# Mutating a nanobody against a TfoX N-terminal domain-containing protein

The target is a bacterial TfoX N-terminal domain-containing protein.

Target sequence: MKPNLKNKYLEKIQGIVFDARPRLSSSSHQLEFKNCFGAVAGYLDNQIFITCGKFGLALRLPPKSLDKLFEQRGVKTLKYFKNGHIKKEYAVIPKYLLEDKIGFKKLIDKSILFAKK

Starting nanobody, numbered sequentially along the chain: DVQLVESGGGLVQPGGSLRLSCAASGRISSTSVFGWFRQAPGKAREFVVAINSEGNTADAVSLEGRFTISRDNAKNTVYLQINSLRPEDTAVYYCASSVNIDFDPLFKADGYDYWGQGTLVTVSS

Modelled complex:
């Protein structure tokens, strides 16, 4: 059974990453996706940078980028479980920001750079 | 306090299948996550699969679905079904457990509080 055919979040996150960085999968960096209890997380060189699930789509970002991002309408903190802890390094990106192709590409680039540190 | 005891390891031929069991006892939380790790000779302990209390699983896509975790809550037992065995699957397999674990800690041995003694799986070359 092919996991990507049955996991809508895997298809979504792969499409988002490909649209923003089409050559990332062929780069010298190891791009990998892992299933986590129905959600999916994207890793670059074993460091998580993006995740997608019932909560929407979230990026792992440095504190300065998060501070600015949380000033924008609809940006939310990430909780993996309803009763779980807030994941401090993450922001859930609202649909209108995902659709801002230029702005989102800048955000995902910051997330990728943060994962390399 | 949680105690984990693995069983079912042994010698198998390439292409074969094996089912490992992990019997859990003690104070088992309703939010417990159980995982399987493996350690080949000379290598670090490696994440294989995990299952949460709701029956949802976590795995790496690169493992090609050959490893299937399941749990029987009535028996407090977790199973690892290994199919299409290859010589590189030879390792000591460990059952592990923790509570309230997510992404990064989920895939790392350091994220788990309780461990079994391990069971050896040998795939003949």
């Amino acid at each position: 059974m092919k996991p990507n055919l049955k996991n809508k979040y895997l298809e979504k996150i792969q499409g988002i990453v490909f649209d923003a960085r089409p050559r990332l999968s062929s780069s010298s960096h190891q791009l990998e996706f892992k299933n986590c209890f129905g959600a999916v997380a994207g890793y670059l060189d074993n460091q998580i940078f993006i995740t997608c699930g019932k909560f929407g789509l979230a990026l792992r970002l440095p504190p300065k980028s998060l501070d600015k991002l949380f000033e924008q309408r609809g940006v939310k903190t990430l909780k993996y479980f309803k009763n779980g802890h807030i994941k401090k390094e993450y922001a859930v990106i609202p649909k209108y920001l995902l659709e801002d192709k230029i702005g989102f590409k800048k955000l995902i680039d910051k997330s990728i750079l943060f994962a390399k540190k | 306090d949680v105690q984990l005891v693995e069983s079912g390891g042994g010698l198998v031929q390439p292409g074969g299948s094996l089912r490992l069991s992990c019997a859990a006892s003690g104070r088992i939380s309703s939010t417990s996550v159980f995982g399987w790790f493996r350690q080949a000779p000379g290598k670090a302990r490696e994440f294989v699969v995990a299952i949460n209390s709701e029956g949802n699983t976590a795995d790496a896509v690169s493992l090609e679905g050959r490893f299937t975790i399941s749990r029987d809550n009535a028996k407090n037992t977790v199973y690892l079904q290994i199919n299409s065995l290859r010589p590189e699957d030879t390792a000591v397999y460990y059952c592990a457990s923790s509570v309230n674990i997510d992404f990064d800690p989920l895939f790392k041995a350091d994220g788990y509080d309780y461990w079994g003694q391990g069971t050896l799986v040998t795939v003949s070359s």

Every binding outcome here is computed from the interface of a predicted structure, so neither structures nor outcomes are measured.

## Trial 1: S29F/N52D

What happens when the binder gains an aromatic ring in CDR1 and a negative charge in CDR2?

The variant ranks far lower than the starting design, which remains the parent. Binder Ser29 has no steady target contact, while Asn52 rests against target Phe37. With both mutated, the binder cannot be placed reliably. A charge beside that nonpolar ring may be unfavorable, but either mutation could be responsible.

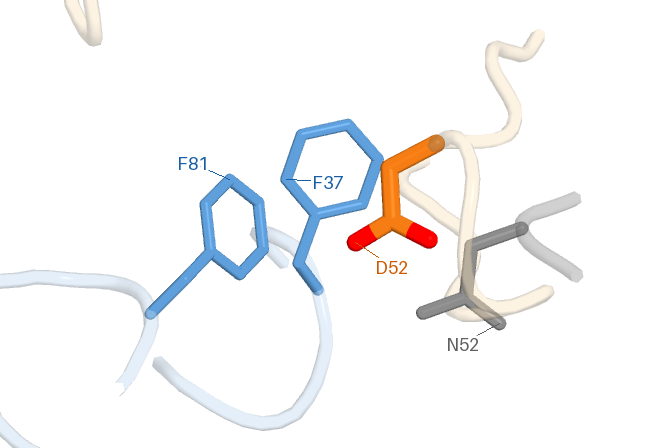
N52D near target Phe37 and Phe81, with the old side chain gray, the new one orange and target residues blue. Only one of the repeated predictions is pictured each time, with dashes for its possible hydrogen bonds; the description keeps to bonds found in a majority of the models.

## Trial 2: T57I/D102K

How does an isoleucine in CDR2 fare alongside a charge reversal in CDR3?

The modelled interaction gets weaker, and the parent stays. Binder Ile57 keeps threonine's backbone hydrogen bond with target Phe37, a bond that uses no side-chain atoms. Binder Asp102, however, forms a salt bridge with target Lys87, whereas Lys102 finds no lasting partner. Replacing an attraction with two like charges is the likelier cause.

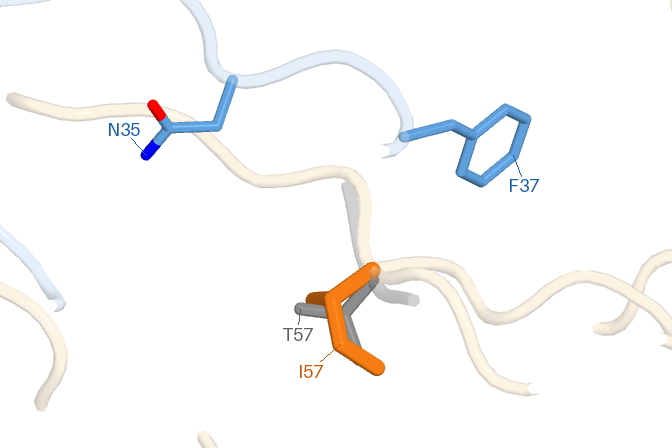
T57I with target Asn35 and Phe37.

## Trial 3: D59E/F107Y

What comes of two conservative mutations, a longer acid in CDR2 and an added hydroxyl in CDR3?

Together they are predicted to diminish binding and are dropped. In the parent, binder Asp59 pairs backbone to backbone with target Asn35, and binder Phe107 lies against target Lys34, Cys36 and Tyr43. The variant's placement is uncertain. The hydroxyl may fit poorly on that patch, though its effect cannot be separated from that of Glu59.

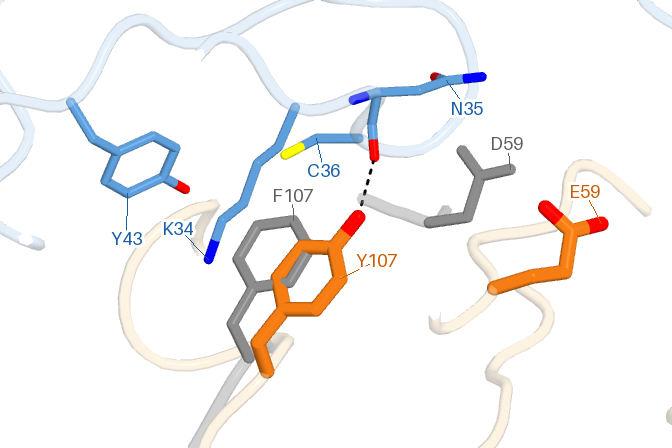
F107Y and D59E with target Lys34, Asn35, Cys36 and Tyr43.

## Trial 4: A58P/F107M

What if proline enters CDR2 while methionine replaces a CDR3 ring?

This design ranks far lower, leaving the parent in place. Binder Ala58 normally touches target Phe37, and binder Phe107 covers target Lys34, Cys36 and Tyr43, but the variant has no dependable binding arrangement. Proline could distort the stretch that pairs with the target's backbone, and flexible methionine may be a poor substitute for a flat ring.

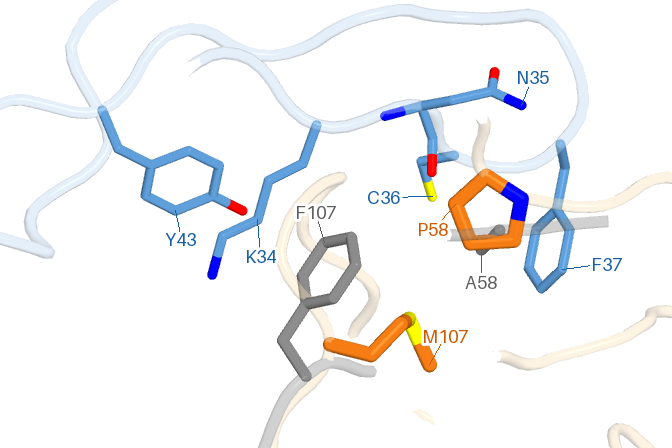
F107M and A58P laid onto the parent's pose, with target Lys34, Asn35, Cys36, Phe37 and Tyr43.

## Trial 5: D104M

How does the binder respond when a short CDR3 acid becomes a long nonpolar residue?

Predicted binding diminishes sharply, so Asp104 stays for now. That binder residue sits against target Ile48, which might seem a good neighbor for methionine, yet the mutant cannot be positioned with confidence. One plausible reading is that this part of the loop has little room for a longer side chain.

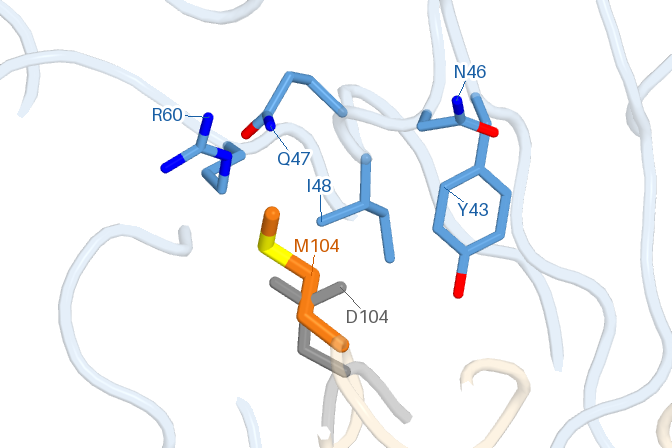
D104M with target Tyr43, Asn46, Gln47, Ile48 and Arg60.

## Trial 6: T31D/K108R

Where does a design land with an acid added to CDR1 and one base exchanged for another in CDR3?

It ranks higher and becomes the parent. Neither Thr31 nor Lys108 of the binder touches the target consistently, and nor does the new Asp31. Arg108 just grazes target Asn46 and Gln47. Its broad guanidinium group may suit these polar residues, but such light contact does not fully explain the gain.

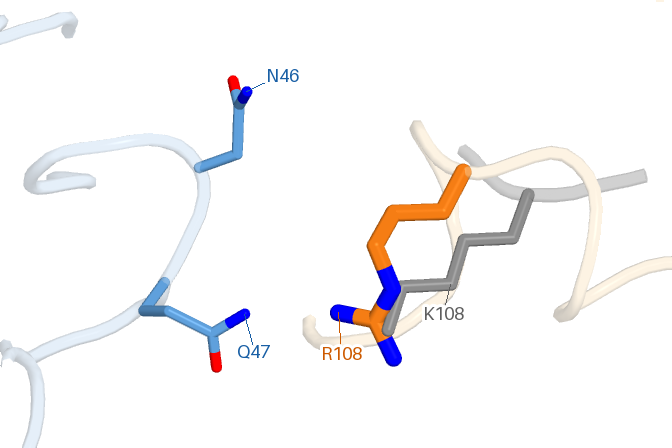
K108R with target Asn46 and Gln47.

## Trial 7: A50V

What do two extra methyl groups do at this CDR2 position?

They make the modelled interaction much weaker, and alanine is kept. Binder Ala50 is one of several residues surrounding target Phe37, and with valine there, no convincing complex emerges. Alanine's small size probably leaves space for the target's ring that a branched side chain would take away.

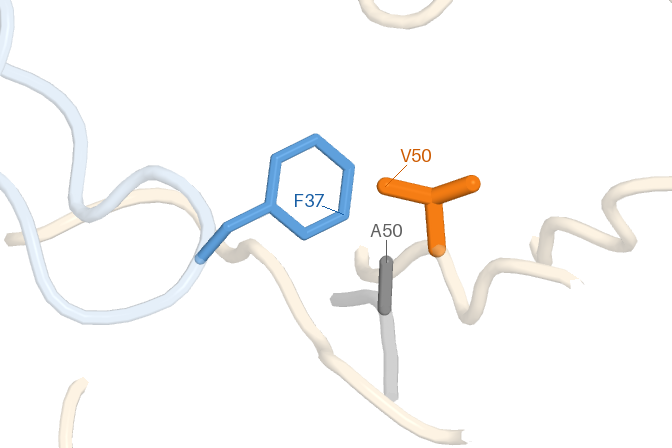
A50V with target Phe37.

## Trial 8: F103V

What follows when a CDR3 phenylalanine shrinks to valine?

The mutation is predicted to diminish binding and is not carried forward. Binder Phe103 contacts target Cys36, Ala39 and Tyr80, and its backbone hydrogen-bonds to target Tyr43. Val103 still reaches Cys36 and Tyr80 but loses Ala39 and the hydrogen bond. Nonpolar character alone seems insufficient, with the ring's reach and shape also mattering.

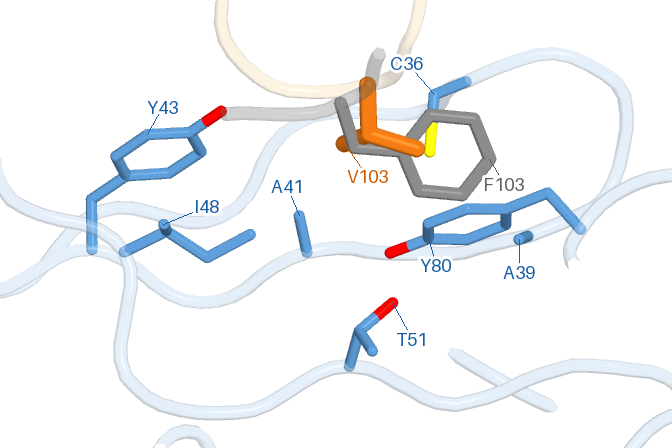
F103V with target Cys36, Ala39, Tyr43, Ile48 and Tyr80.

## Trial 9: D102S/L106D

What if CDR3 gives up an aspartate at one position and gains one at another?

The result ranks far below the parent and is set aside. Binder Asp102 now only brushes target Tyr80 and Lys87, whereas binder Leu106 nestles against target Cys36 and Phe37. The variant's contacts are too uncertain to read. Putting a carboxylate on that nonpolar surface is probably costly, although Ser102 may contribute.

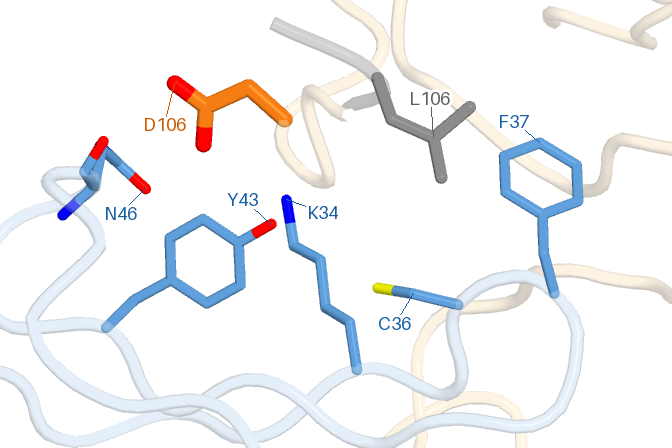
L106D with target Lys34, Cys36, Phe37, Tyr43 and Asn46.

## Trial 10: A50N/G55L

How does enlarging two small CDR2 residues turn out?

The modelled interaction gets far weaker, so neither mutation is kept. Binder Ala50 adjoins target Phe37, Gly55 has no regular target partner, and the variant lacks a well-defined position. Asparagine, like valine, may crowd the target's ring. Losing glycine could also strain the CDR2 turn.

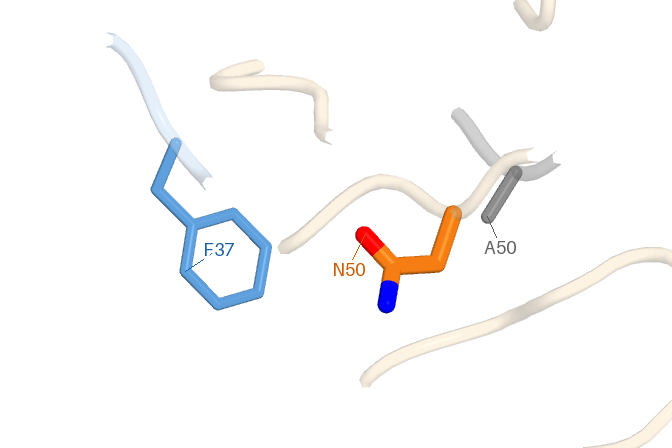
A50N with target Phe37.

## Trial 11: D102Y/F107Y

What is the effect of two new tyrosines in CDR3?

The pair is predicted to diminish binding greatly, and the parent stands. Binder Asp102 skims target Tyr80 and Lys87, and binder Phe107 presses on target Lys34, Cys36 and Tyr43. Neither tyrosine can be located reliably on the target. Both designs carrying Tyr107 have ranked lower, casting suspicion on its hydroxyl, but each includes a second mutation.

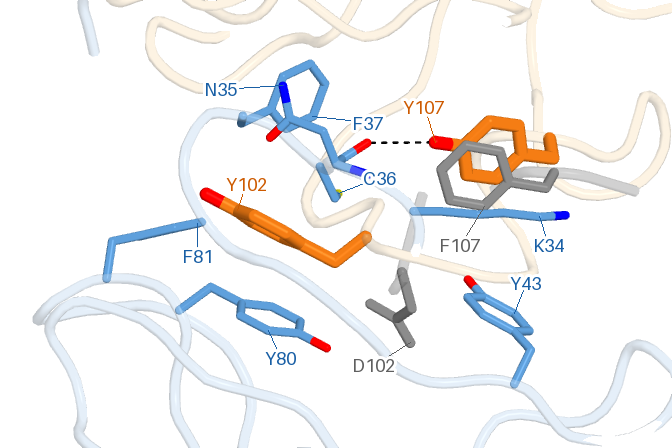
D102Y and F107Y with target Lys34, Cys36, Phe37, Tyr43 and Tyr80.

## Trial 12: N52D/F103Y

How does an acid in CDR2 combine with a hydroxyl on the ring of binder Phe103?

The combination ranks lower and is discarded. Binder Asp52 retains asparagine's contact with target Phe37 and adds target Phe81. Binder Tyr103 keeps phenylalanine's contacts, also meets target Ile48, and gains hydrogen bonds to the backbone of target Cys36 and, through its own backbone, to target Tyr80. These added contacts do not explain the decline. Stripping water from the new polar groups may cost more than they return.

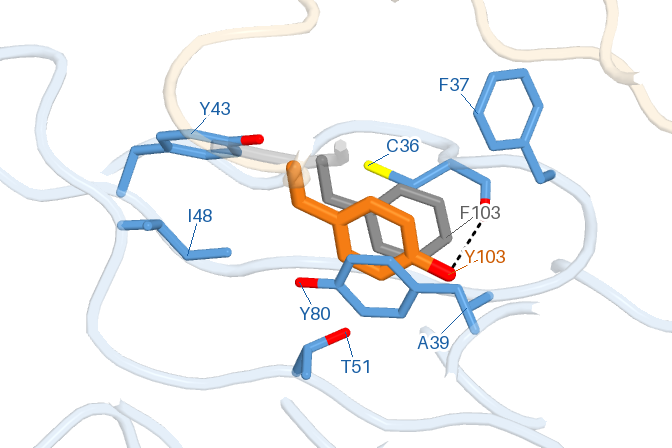
F103Y with target Cys36, Ala39, Tyr43, Ile48 and Tyr80.

## Trial 13: N56K/V99N

What happens with a lysine in CDR2 and an asparagine near the start of CDR3?

The modelled interaction gets much stronger, making this the new parent. Binder Lys56 leans on target Phe37, as Asn56 does before it. Binder Asn99 lightly meets target His85, where Val99 has no stable contact.

More changes appear elsewhere. Binder Asn100 and the backbone of Ile101 gain hydrogen bonds to target Lys87, and binder Phe103 now reaches target Phe55. This suggests that CDR3 settles into a better fit, although neither mutation can be credited alone.

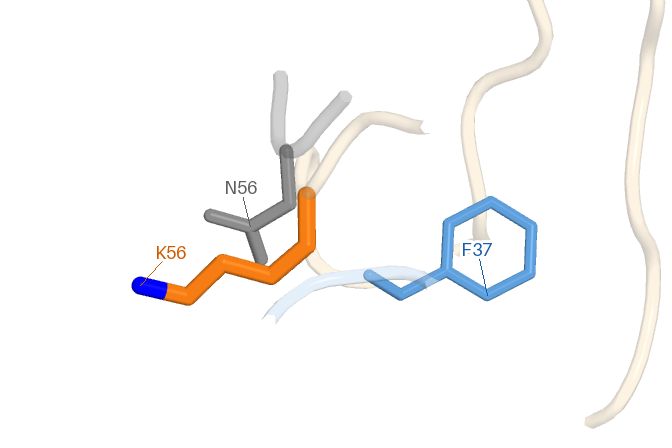
N56K with target Phe37.

## Trial 14: D104G

What if binder Asp104 in CDR3 loses its side chain altogether?

The mutation is predicted to boost binding and joins the parent. Asp104 contacts target Ile48 and hydrogen-bonds to its backbone, while Gly104 makes only glancing contact with target Tyr43, Asn46, Ile48 and Tyr90. Elsewhere, the backbone of binder Thr57 gains a hydrogen bond to target Asn35. Glycine's small size and flexibility may let the binder seat more comfortably, which would also fit the poor result with methionine.

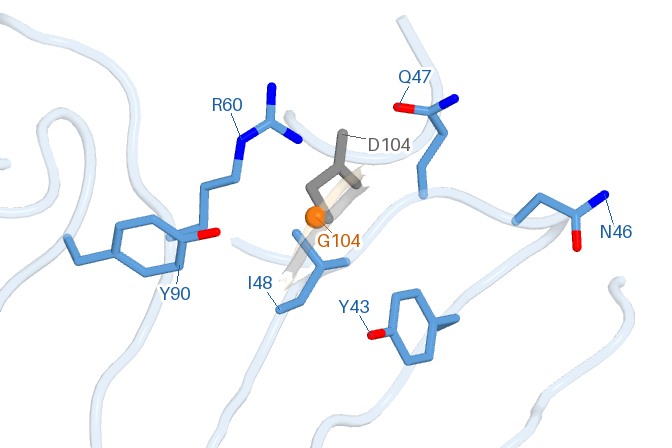
D104G with target Tyr43, Asn46, Ile48 and Tyr90.

## Trial 15: F107E

How does the design fare when glutamate replaces a CDR3 aromatic ring?

It ranks much lower, so phenylalanine is retained. Binder Phe107 still lies across target Lys34, Cys36 and Tyr43 in the parent, but no trustworthy arrangement is found with Glu107. The patch probably favors a broad nonpolar face, which a charged, strongly hydrated side chain cannot supply.

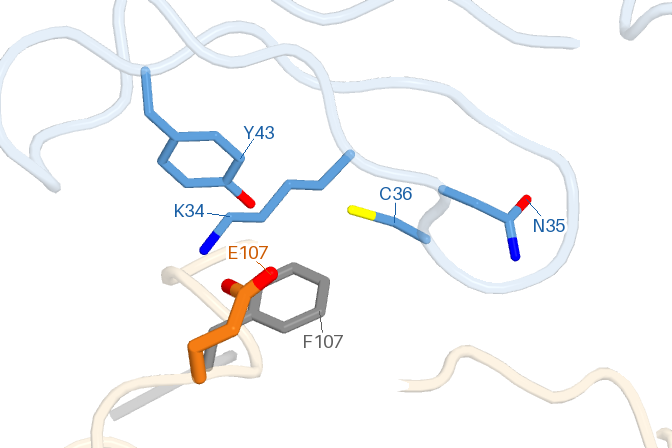
F107E laid onto the parent's pose, with target Lys34, Asn35, Cys36 and Tyr43.

## Trial 16: K56N/G104D

What results from restoring the starting residues at binder positions 56 and 104?

Predicted binding diminishes steeply, and the parent is unchanged. Binder Asn56 keeps the contact with target Phe37 and removes the positive charge that Lys56 holds near target Lys54. Binder Asp104 trades glycine's light touches for packing and a hydrogen bond at target Ile48, plus a salt bridge with target Arg60. Binder Asp102 also gains a hydrogen bond to target Tyr80.

These changes look favorable and do not account for the loss. The outcome does agree with trial 14, which isolates a preference for glycine over aspartate.

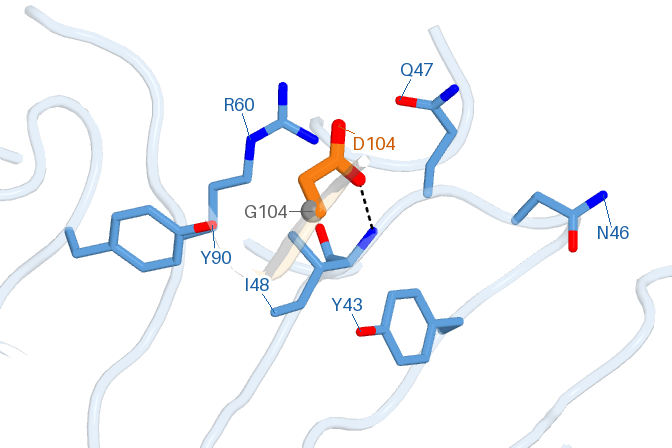
G104D with target Tyr43, Asn46, Ile48, Arg60 and Tyr90.

## The design carrying T31D/N56K/V99N/D104G/K108R

The best design comes from trial 14. It ranks far higher than the starting nanobody, and its interface is predicted with confidence.

Final sequence: DVQLVESGGGLVQPGGSLRLSCAASGRISSDSVFGWFRQAPGKAREFVVAINSEGKTADAVSLEGRFTISRDNAKNTVYLQINSLRPEDTAVYYCASSNNIDFGPLFRADGYDYWGQGTLVTVSS

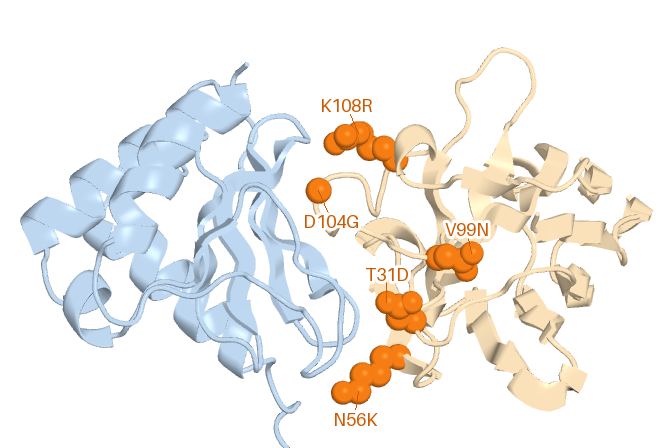
The whole final complex, with the target pale blue, the binder pale orange and side chains that differ from the start as orange spheres.

## What this target wants from a binder

The predictions favor a close fit around target Phe37, supplied by binder Val33, Ala50, Asn52, Lys56, Ala58, Phe103 and Leu106. The backbone of binder Thr57 secures this region with hydrogen bonds to target Asn35 and Phe37. Phenylalanine is the preferred residue among those tried at binder position 103, facing target Cys36, Ala39, Phe55 and Tyr80, and at binder position 107, facing target Lys34, Cys36 and Tyr43.

Around this core, the favored design places polar side chains. Binder Asp31, Asn100, Asp102 and Arg108 hydrogen-bond to target His85, Lys87, Tyr90 and the Asn46 backbone, respectively. The mutations T31D/K108R and N56K/V99N are supported as pairs.

The predictions also favor keeping the binder small at two positions, with alanine at 50 and glycine at 104. Single mutations argue against bulk at either site, a smaller side chain at 103 and a negative charge at 107. Paired mutations suggest, less firmly, avoiding acids at 52 and 106, lysine at 102, proline at 58 and a hydroxyl on either interface phenylalanine.